The target is a PorT family protein from Flavobacteriia.

Target sequence: MEGPDSNTPRKSIVILLFLIPFITYSQYYQGLDIGLNSTTAEFNINGSSNSGRVTGFLVGYVYERDISDMLFLRLGLTFNRRTFEVNTIRGVTLYNEKYGSDAIEIPVNLGYYLNWNRRNFQFFIDAGFNIGYNNRAIVKNEDETVALDIGKDADIKRTAFGANGSMGLLIKKRLKVRLNYYYGLSNMANTDNYTWKNRTLSITLNYFLREKEVD

Starting minibinder sequence: DDDEEDAAVTDEELREMYEQFMRDMERGGDFAEIPKMFWRLMRIFRKRGKKFAELRREALFSYLRYSVRLRQQ

Predicted starting complex, target first:
């Protein structure tokens, strides 16, 4: 008298039905990211040597998805302008030359909320990697600017790769204030004889335009 | 003007300018003249395309190295 057993849904169907609410409950956020940065270039000259710092900026769009109560994934598509300087003094004359690069970047970070059980004010850390496509590079002084060639057999490599880490604050699930450090791993210089790797500190504001919805 | 003078430089003259520039940086000669030559070389190299790409790259990074070394002193 076990007619219900022959009509019971298969276990795989029950598992699929149980998983649907988890997929629909995944929180994601997307929005604008803007910031200021400060870049020094590290060169391999008689050991490690650093340039002077100049303020640059970034602007982009970011996507974050909560993986659990405490873990999140962050993806971005950003325009990042990094500039550094080399100042020298000859007699009483100051020579200032600035080197800059503009890149389209895809940062990919995994993050953790340190106080995940609070709703209005959450501390976080995140870390990951950044893949960049160099769009423009220049060197300039007070009077003139010269463009650097980018690509194969050029002055600067087309791609850049680095690690990054951030810490900061998420406010009311709407605004992140982030302090980020980028550590360049690939050589910007298109030659093995010289090493140029960027070290960039950024402060950014990330405003989320979109919240989790029951679609 | 500077564009006309730069255009008149022959390839052989450009190579000689490059080599003199590299020697001057090694010796630490006329510091004020070294930046002037760097900027001239970069302008000329930019207009000559890929023919001088290696020399341009070497001039650029040698000058950057020279400048960073001076900053450390």
């Amino acid at each position: 008298m076990e007619g219900p057993d022959s009509n019971t849904p298969r276990k795989s169907i029950v598992i699929l039905l149980f998983l649907i609410p988890f997929i629909t409950y995944s929180q994601y956020y997307q929005g604008l990211d803007i910031g200021l940065n400060s870049t020094t270039a590290e060169f391999n000259i008689n050991g490690s040597s650093n340039s002077g710092r100049v303020t640059g900026f970034l602007v982009g769009y970011v996507y974050e998805r909560d993986i659990s109560d405490m873990l999140f994934l962050r993806l971005g598509l950003t325009f990042n302008r990094r500039t550094f300087e080399v100042n020298t003094i000859r007699g009483v004359t100051l020579y200032n030359e600035k080197y800059g690069s503009d890149a389209i970047e895809i940062p990919v970070n995994l993050g953790y909320y340190l106080n995940w059980n609070r709703r209005n004010f959450q501390f976080f850390i995140d870390a990951g990697f950044n893949i960049g496509y160099n769009n423009r590079a220049i060197v300039k002084n007070e009077d003139e600017t010269v463009a650097l060639d980018i690509g194969k057999d050029a002055d600067i490599k087309r791609t850049a790769f680095g690690a990054n880490g951030s810490m900061g604050l998420l406010i009311k699930k709407r605004l992140k204030v982030r302090l980020n450090y980028y550590y360049g791993l690939s050589n910007m210089a298109n030659t093995d004889n010289y090493t140029w790797k960027n070290r960039t500190l950024s402060i950014t504001l990330n405003y989320f335009l979109r919240e989790k919805e029951v679609d | 003007d500077d564009d006309e003078e730069d255009a008149a430089v022959t390839d052989e003259e450009l190579r000689e300018m490059y080599e003199q520039f590299m020697r001057d940086m090694e010796r630490g000669g006329d510091f004020a003249e070294i930046p002037k030559m760097f900027w001239r070389l970069m302008r000329i190299f930019r207009k000559r395309g890929k023919k001088f790409a290696e020399l341009r790259r070497e001039a650029l990074f040698s000058y950057l190295r020279y400048s960073v070394r001076l900053r450390q002193q």

All structures, and all judgments of whether a replacement strengthens, weakens or preserves binding, are computed rather than measured.

## Candidate 1: L64F

Variant L64F is predicted to be strongly affinity-lowering. Leu64, on binder helix 4, rests against the target's Phe43 and Tyr99. With phenylalanine here, the binder cannot be placed reliably on the target. Both side chains are hydrophobic, so the ring's size or shape is the likely problem. The starting design remains the running best.

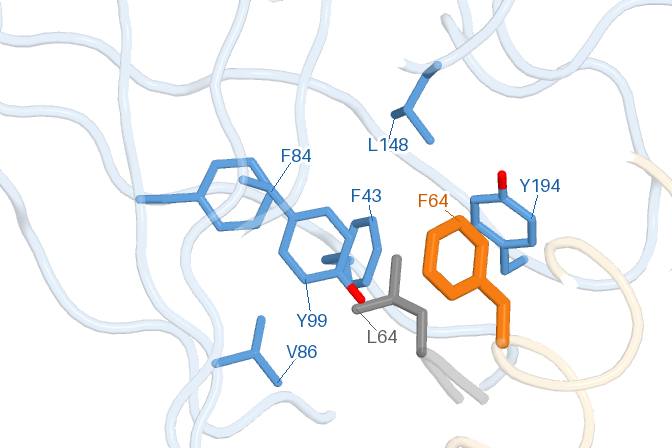
L64F, with the old side chain in gray, the new one in orange and target residues, including Phe43, Phe84 and Tyr99, in blue. These views use one predicted model apiece and draw its polar contacts as dashes; the text counts only contacts that most of the models share.

## Candidate 2: Y66D+V68I

Y66D+V68I appears highly detrimental to predicted binding and is dropped. On helix 4, Tyr66 hydrogen-bonds to target Arg90, while Val68 meets target Phe43 and Ile45. The variant yields no trustworthy complex. Aspartate may be too short to reach Arg90, or isoleucine may crowd its neighbors, but the two effects cannot be separated.

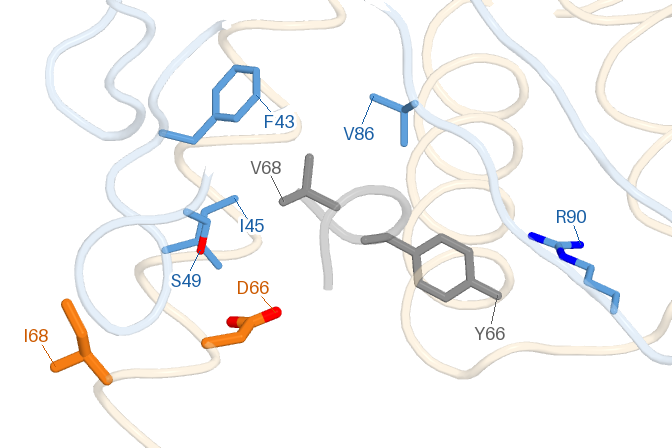
Y66D+V68I laid onto the earlier design's pose, with target Phe43, Ile45 and Arg90.

## Candidate 3: R43Y

R43Y against this target: unfavorable, as modelled. Arg43, on helix 3, forms a salt bridge with target Glu144. Tyrosine instead lies against target Glu144 and Val146 and hydrogen-bonds to the backbone of target Thr145, a residue that binder Trp39 now also touches. These contacts apparently do not make up for the lost charge pair, and Arg43 stays.

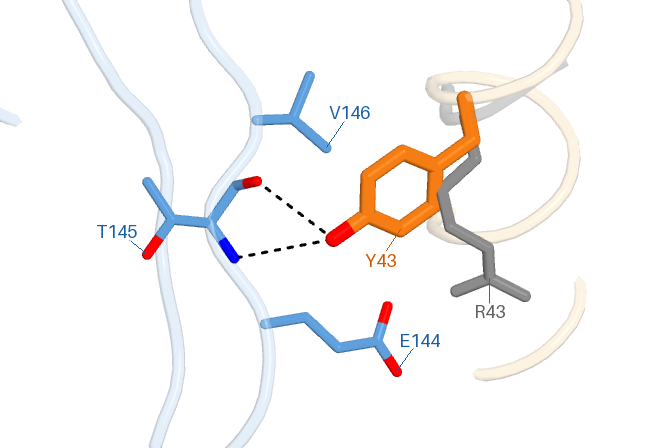
R43Y beside target Glu144, Thr145 and Val146.

## Candidate 4: F61Q

If we introduce F61Q, we can expect much looser binding. Phe61, on helix 4, nestles among target Asp155, Ala189, Thr191, Tyr194 and Trp196. With glutamine, no dependable binding mode emerges, probably because a flexible polar amide is a poor substitute for a broad nonpolar ring beside the target's aromatics. The running best is unchanged.

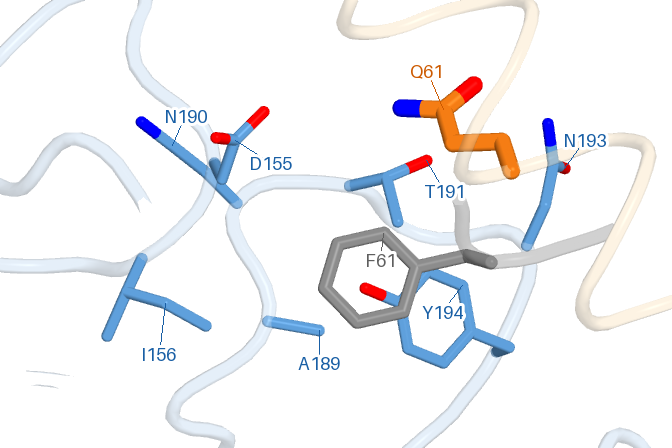
F61Q with target residues including Asp155, Ala189, Thr191 and Tyr194.

## Candidate 5: Y63H+R65A

Y63H+R65A: a better binder, by prediction. Both positions lie on helix 4. His63 keeps the hydrogen bond and close contact that tyrosine makes with target Glu97. Ala65 still touches target Ile45 and Tyr194 but gives up arginine's hydrogen bond to the latter, and binder Arg56 sits less snugly against target Asp155. The contacts do not explain the gain, and neither replacement can be credited alone. Both enter the running best.

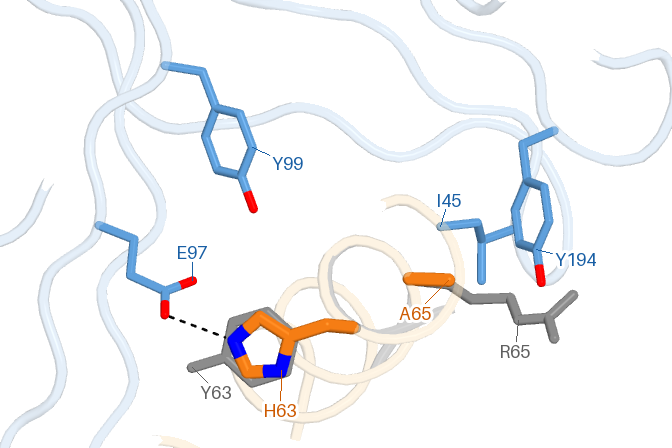
Y63H+R65A with target Ile45, Glu97, Tyr99 and Tyr194.

## Candidate 6: R57A

Variant R57A is computed to be affinity-lowering. From helix 4, Arg57 hydrogen-bonds to the backbone of target Asp153, Ala154 and Asn190, and leans on Asp155 and Asn190. Alanine only grazes Asp155. Elsewhere, binder Phe31 gains a backbone hydrogen bond to target Arg90, while binder Arg69 leaves target Ile45. Arginine's reach across two target loops seems to matter, and it is retained.

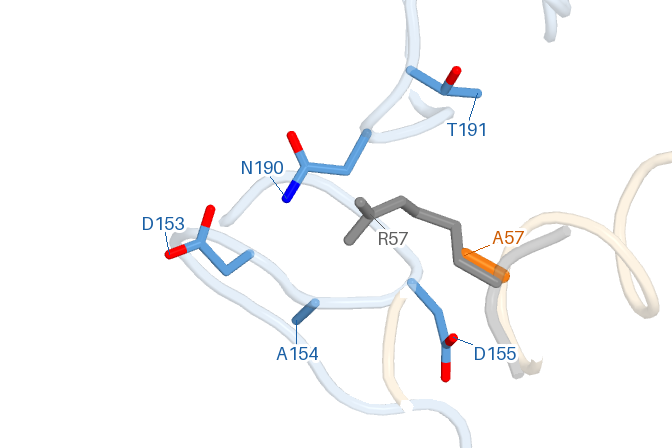
R57A near target Asp153, Ala154, Asp155 and Asn190.

## Candidate 7: R56G

R56G appears severely detrimental to modelled binding and is set aside. Arg56, on helix 4, makes salt bridges with target Asp149 and Asp155. The glycine variant has no convincing placement on the target. Removing a positive charge beside this acidic loop is a plausible cause, and glycine may also destabilize the helix.

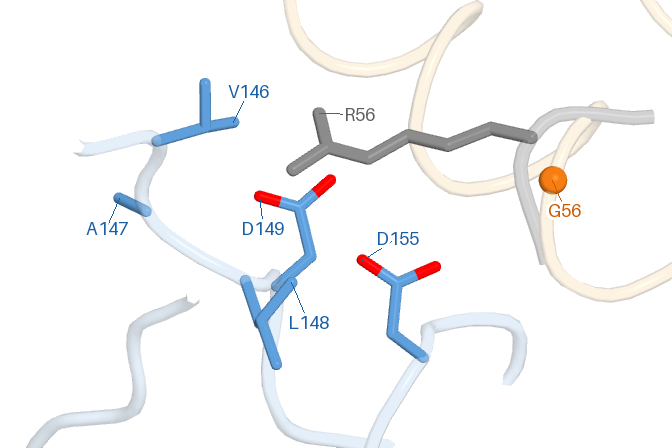
R56G laid onto the earlier design's pose, with target Ala147, Asp149 and Asp155.

## Candidate 8: R56Q+F61E

R56Q+F61E against this target: strongly unfavorable in the prediction. Glutamine cannot reproduce Arg56's salt bridges to target Asp149 and Asp155, and glutamate puts a negative charge where Phe61 meets target Asp155, Tyr194 and Trp196. No reliable complex is obtained, so charge repulsion and lost hydrophobic contact are only inferences. Neither helix 4 replacement is kept.

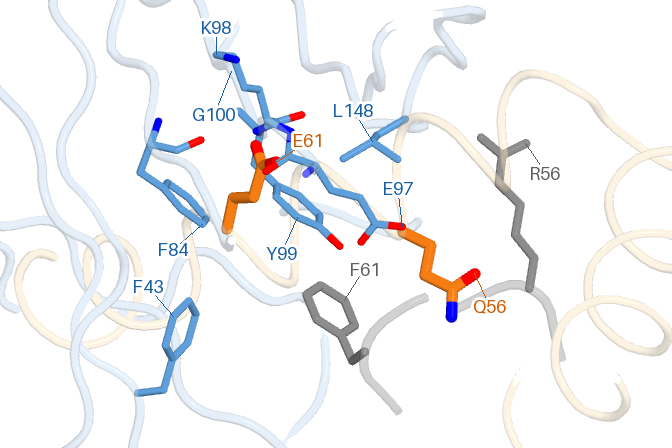
R56Q+F61E laid onto the earlier design's pose, with target Phe43, Phe84, Glu97, Tyr99 and Leu148.

## Candidate 9: M42Y

If we introduce M42Y, the prediction is looser binding. Met42, on helix 3, touches target Val146, whereas tyrosine contacts and hydrogen-bonds to target Asp155. Binder Trp39 trades its hold on target Glu97 for a hydrogen bond to Glu144, binder Pro35 leaves target Tyr95, and binder Arg57 settles against target Asp153 and Ala154. The bulkier ring may be shifting helix 3 out of a better position. Met42 stays.

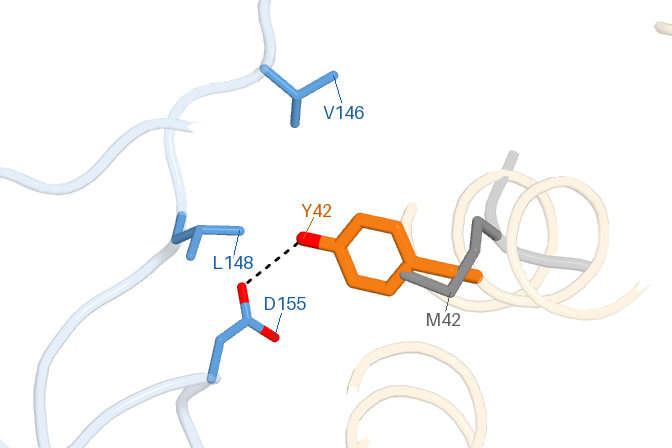
M42Y, with the old binder laid onto the new pose, beside target Val146, Leu148 and Asp155.

## Candidate 10: V68S

V68S: a much worse binder, as computed. In the running best, Val68 on helix 4 covers a hydrophobic patch of target Phe43, Ile45 and Val86. Serine reaches only Phe43 and is probably too small and polar for the site. Binder Arg69 and Gln72 also lose their respective contacts with target Ile45 and Ser49. New contacts from binder Arg57 and Arg71 do not compensate, and Val68 is retained.

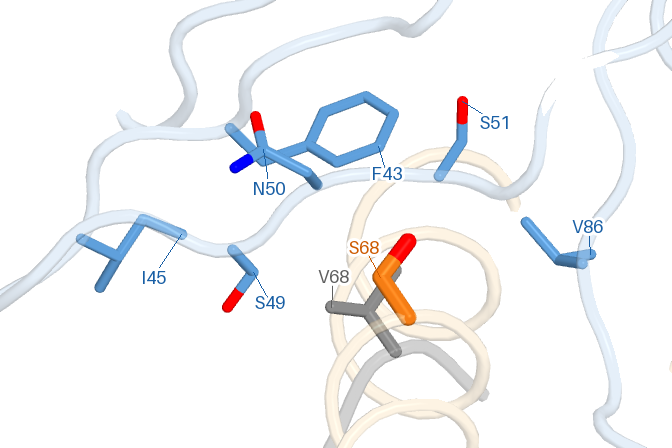
V68S with target Phe43, Ile45, Ser49 and Val86.

## Candidate 11: R71S

Variant R71S is modelled as affinity-enhancing. Near the end of helix 4, Arg71 hydrogen-bonds to the backbone of target Asn50. Serine loses that bond and only brushes target Val86, Asn87 and Thr88, so the contacts offer no clear explanation. Holding a long, flexible arginine in place may cost more than its bond returns. R71S joins the running best.

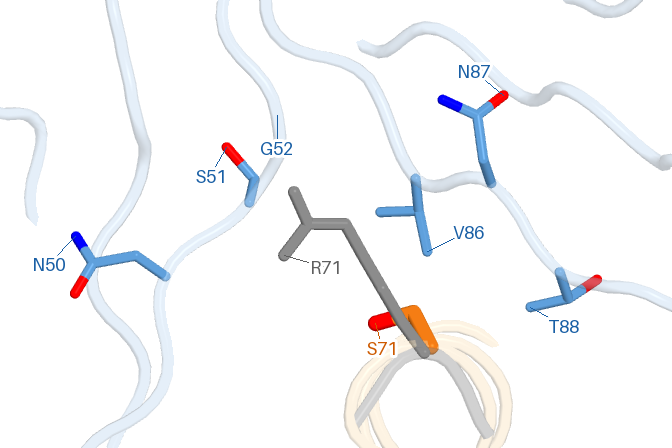
R71S near target Asn50, Val86, Asn87 and Thr88.

## Candidate 12: L64F

L64F, now alongside His63, Ala65 and Ser71, appears highly detrimental to predicted binding. This time the complex can be examined: the ring keeps leucine's contact with target Tyr99 but meets Phe84 in place of Phe43. Despite some gains elsewhere on helix 4, binder Arg56 loses its salt bridge to target Asp149, and binder Val68 parts from target Ile45. This suggests that the larger side chain disturbs how the helix sits. Leu64 stays.

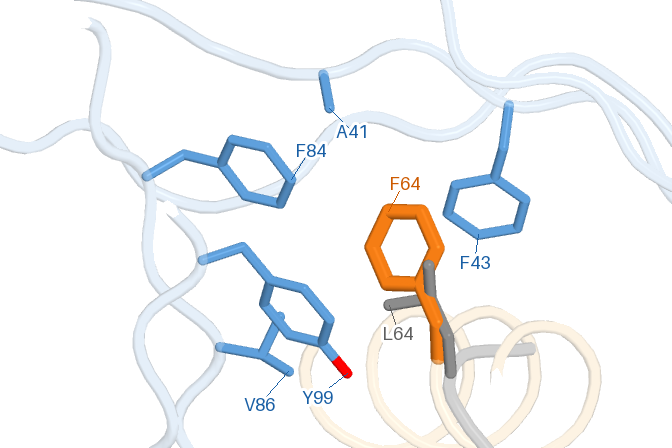
L64F among target Phe43, Phe84, Val86 and Tyr99.

## Candidate 13: P35R

P35R against this target: favorable, as predicted. Pro35, on helix 3, lies against target Arg90 and Tyr95. Arginine keeps the Tyr95 contact, hydrogen-bonds to the backbone of target Asn96 and forms salt bridges with target Glu97 and Glu142. Binder Ala32 now touches Tyr95 too, and binder Glu58 and Ser67 gain hydrogen bonds to target Tyr194 and Thr88, respectively. Charge pairing probably drives the gain, perhaps helped by removing proline from a helix. P35R is carried forward.

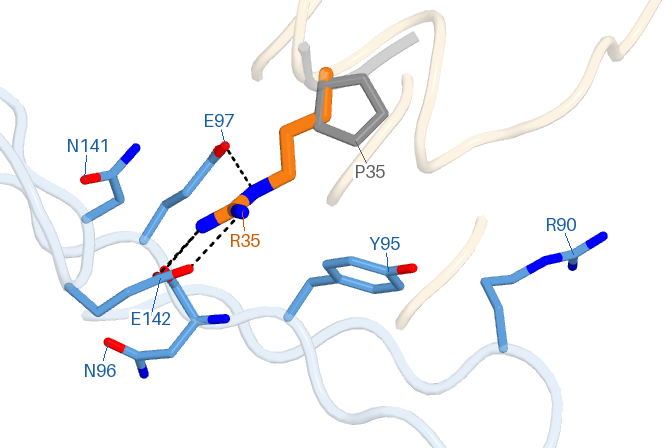
P35R with target Arg90, Tyr95, Asn96, Glu97 and Glu142.

## Candidate 14: F61L

If we introduce F61L, we can expect looser binding. Leucine preserves Phe61's contacts with target Ala189, Tyr194 and Trp196 but misses Asp155 and Thr191. Along helix 4, Leu64 gains contact with target Phe84 and Trp196, but Ser62 loses its hydrogen bond to target Tyr194, and Ala65 and Val68 leave target Ile45. A smaller hydrophobic side chain seems to fill this site only partly, and Phe61 is kept.

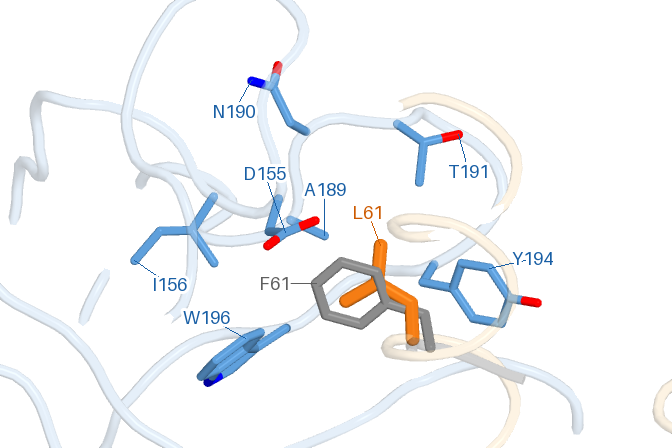
F61L among target Asp155, Ala189, Thr191, Tyr194 and Trp196.

## Candidate 15: S67T

S67T: essentially no change in computed binding. Ser67, on helix 4, makes a backbone hydrogen bond to target Thr88, whereas threonine just skims target Val86, Thr88 and Glu97. Binder Ala32 and His63 lose close contact with target Tyr95 and Glu97, respectively. The extra methyl group seems tolerated without adding anything, and the running best keeps serine.

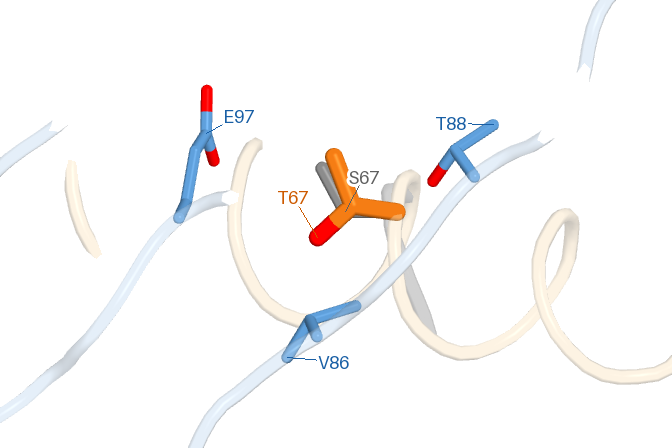
S67T beside target Val86, Thr88 and Glu97.

## What the predictions favor

The overall best design carries P35R+Y63H+R65A+R71S and is predicted to bind far better than the start, with a confidently modelled interface.

Final sequence: DDDEEDAAVTDEELREMYEQFMRDMERGGDFAEIRKMFWRLMRIFRKRGKKFAELRREALFSHLAYSVRLSQQ

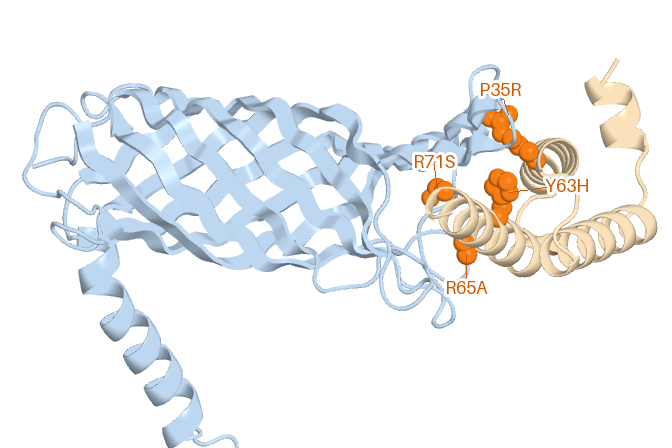
The whole final complex, with the target pale blue, the binder pale orange and side chains that differ from the start as orange spheres.

The predictions favor a closely fitted hydrophobic face on binder helix 4: phenylalanine at 61 against target Tyr194 and Trp196, leucine at 64 against target Phe43 and Tyr99, and valine at 68 over target Phe43, Ile45 and Val86.

Around that face, they favor arginines that meet acidic side chains or loop backbone. Binder Arg35 pairs with target Glu97 and Glu142, Arg43 with target Glu144, and Arg56 with target Asp149 and Asp155, while Arg57 spans two target loops. Arginine is not needed everywhere: serine is preferred at binder position 71, as is alanine at 65 when combined with histidine at 63. Position 67 accepts serine or threonine.

The binder replacements to avoid are smaller or polar residues at 61, serine at 68, phenylalanine at 64, tyrosine at 42, the Y66D+V68I pair, and those that remove the arginine at 43, 56 or 57.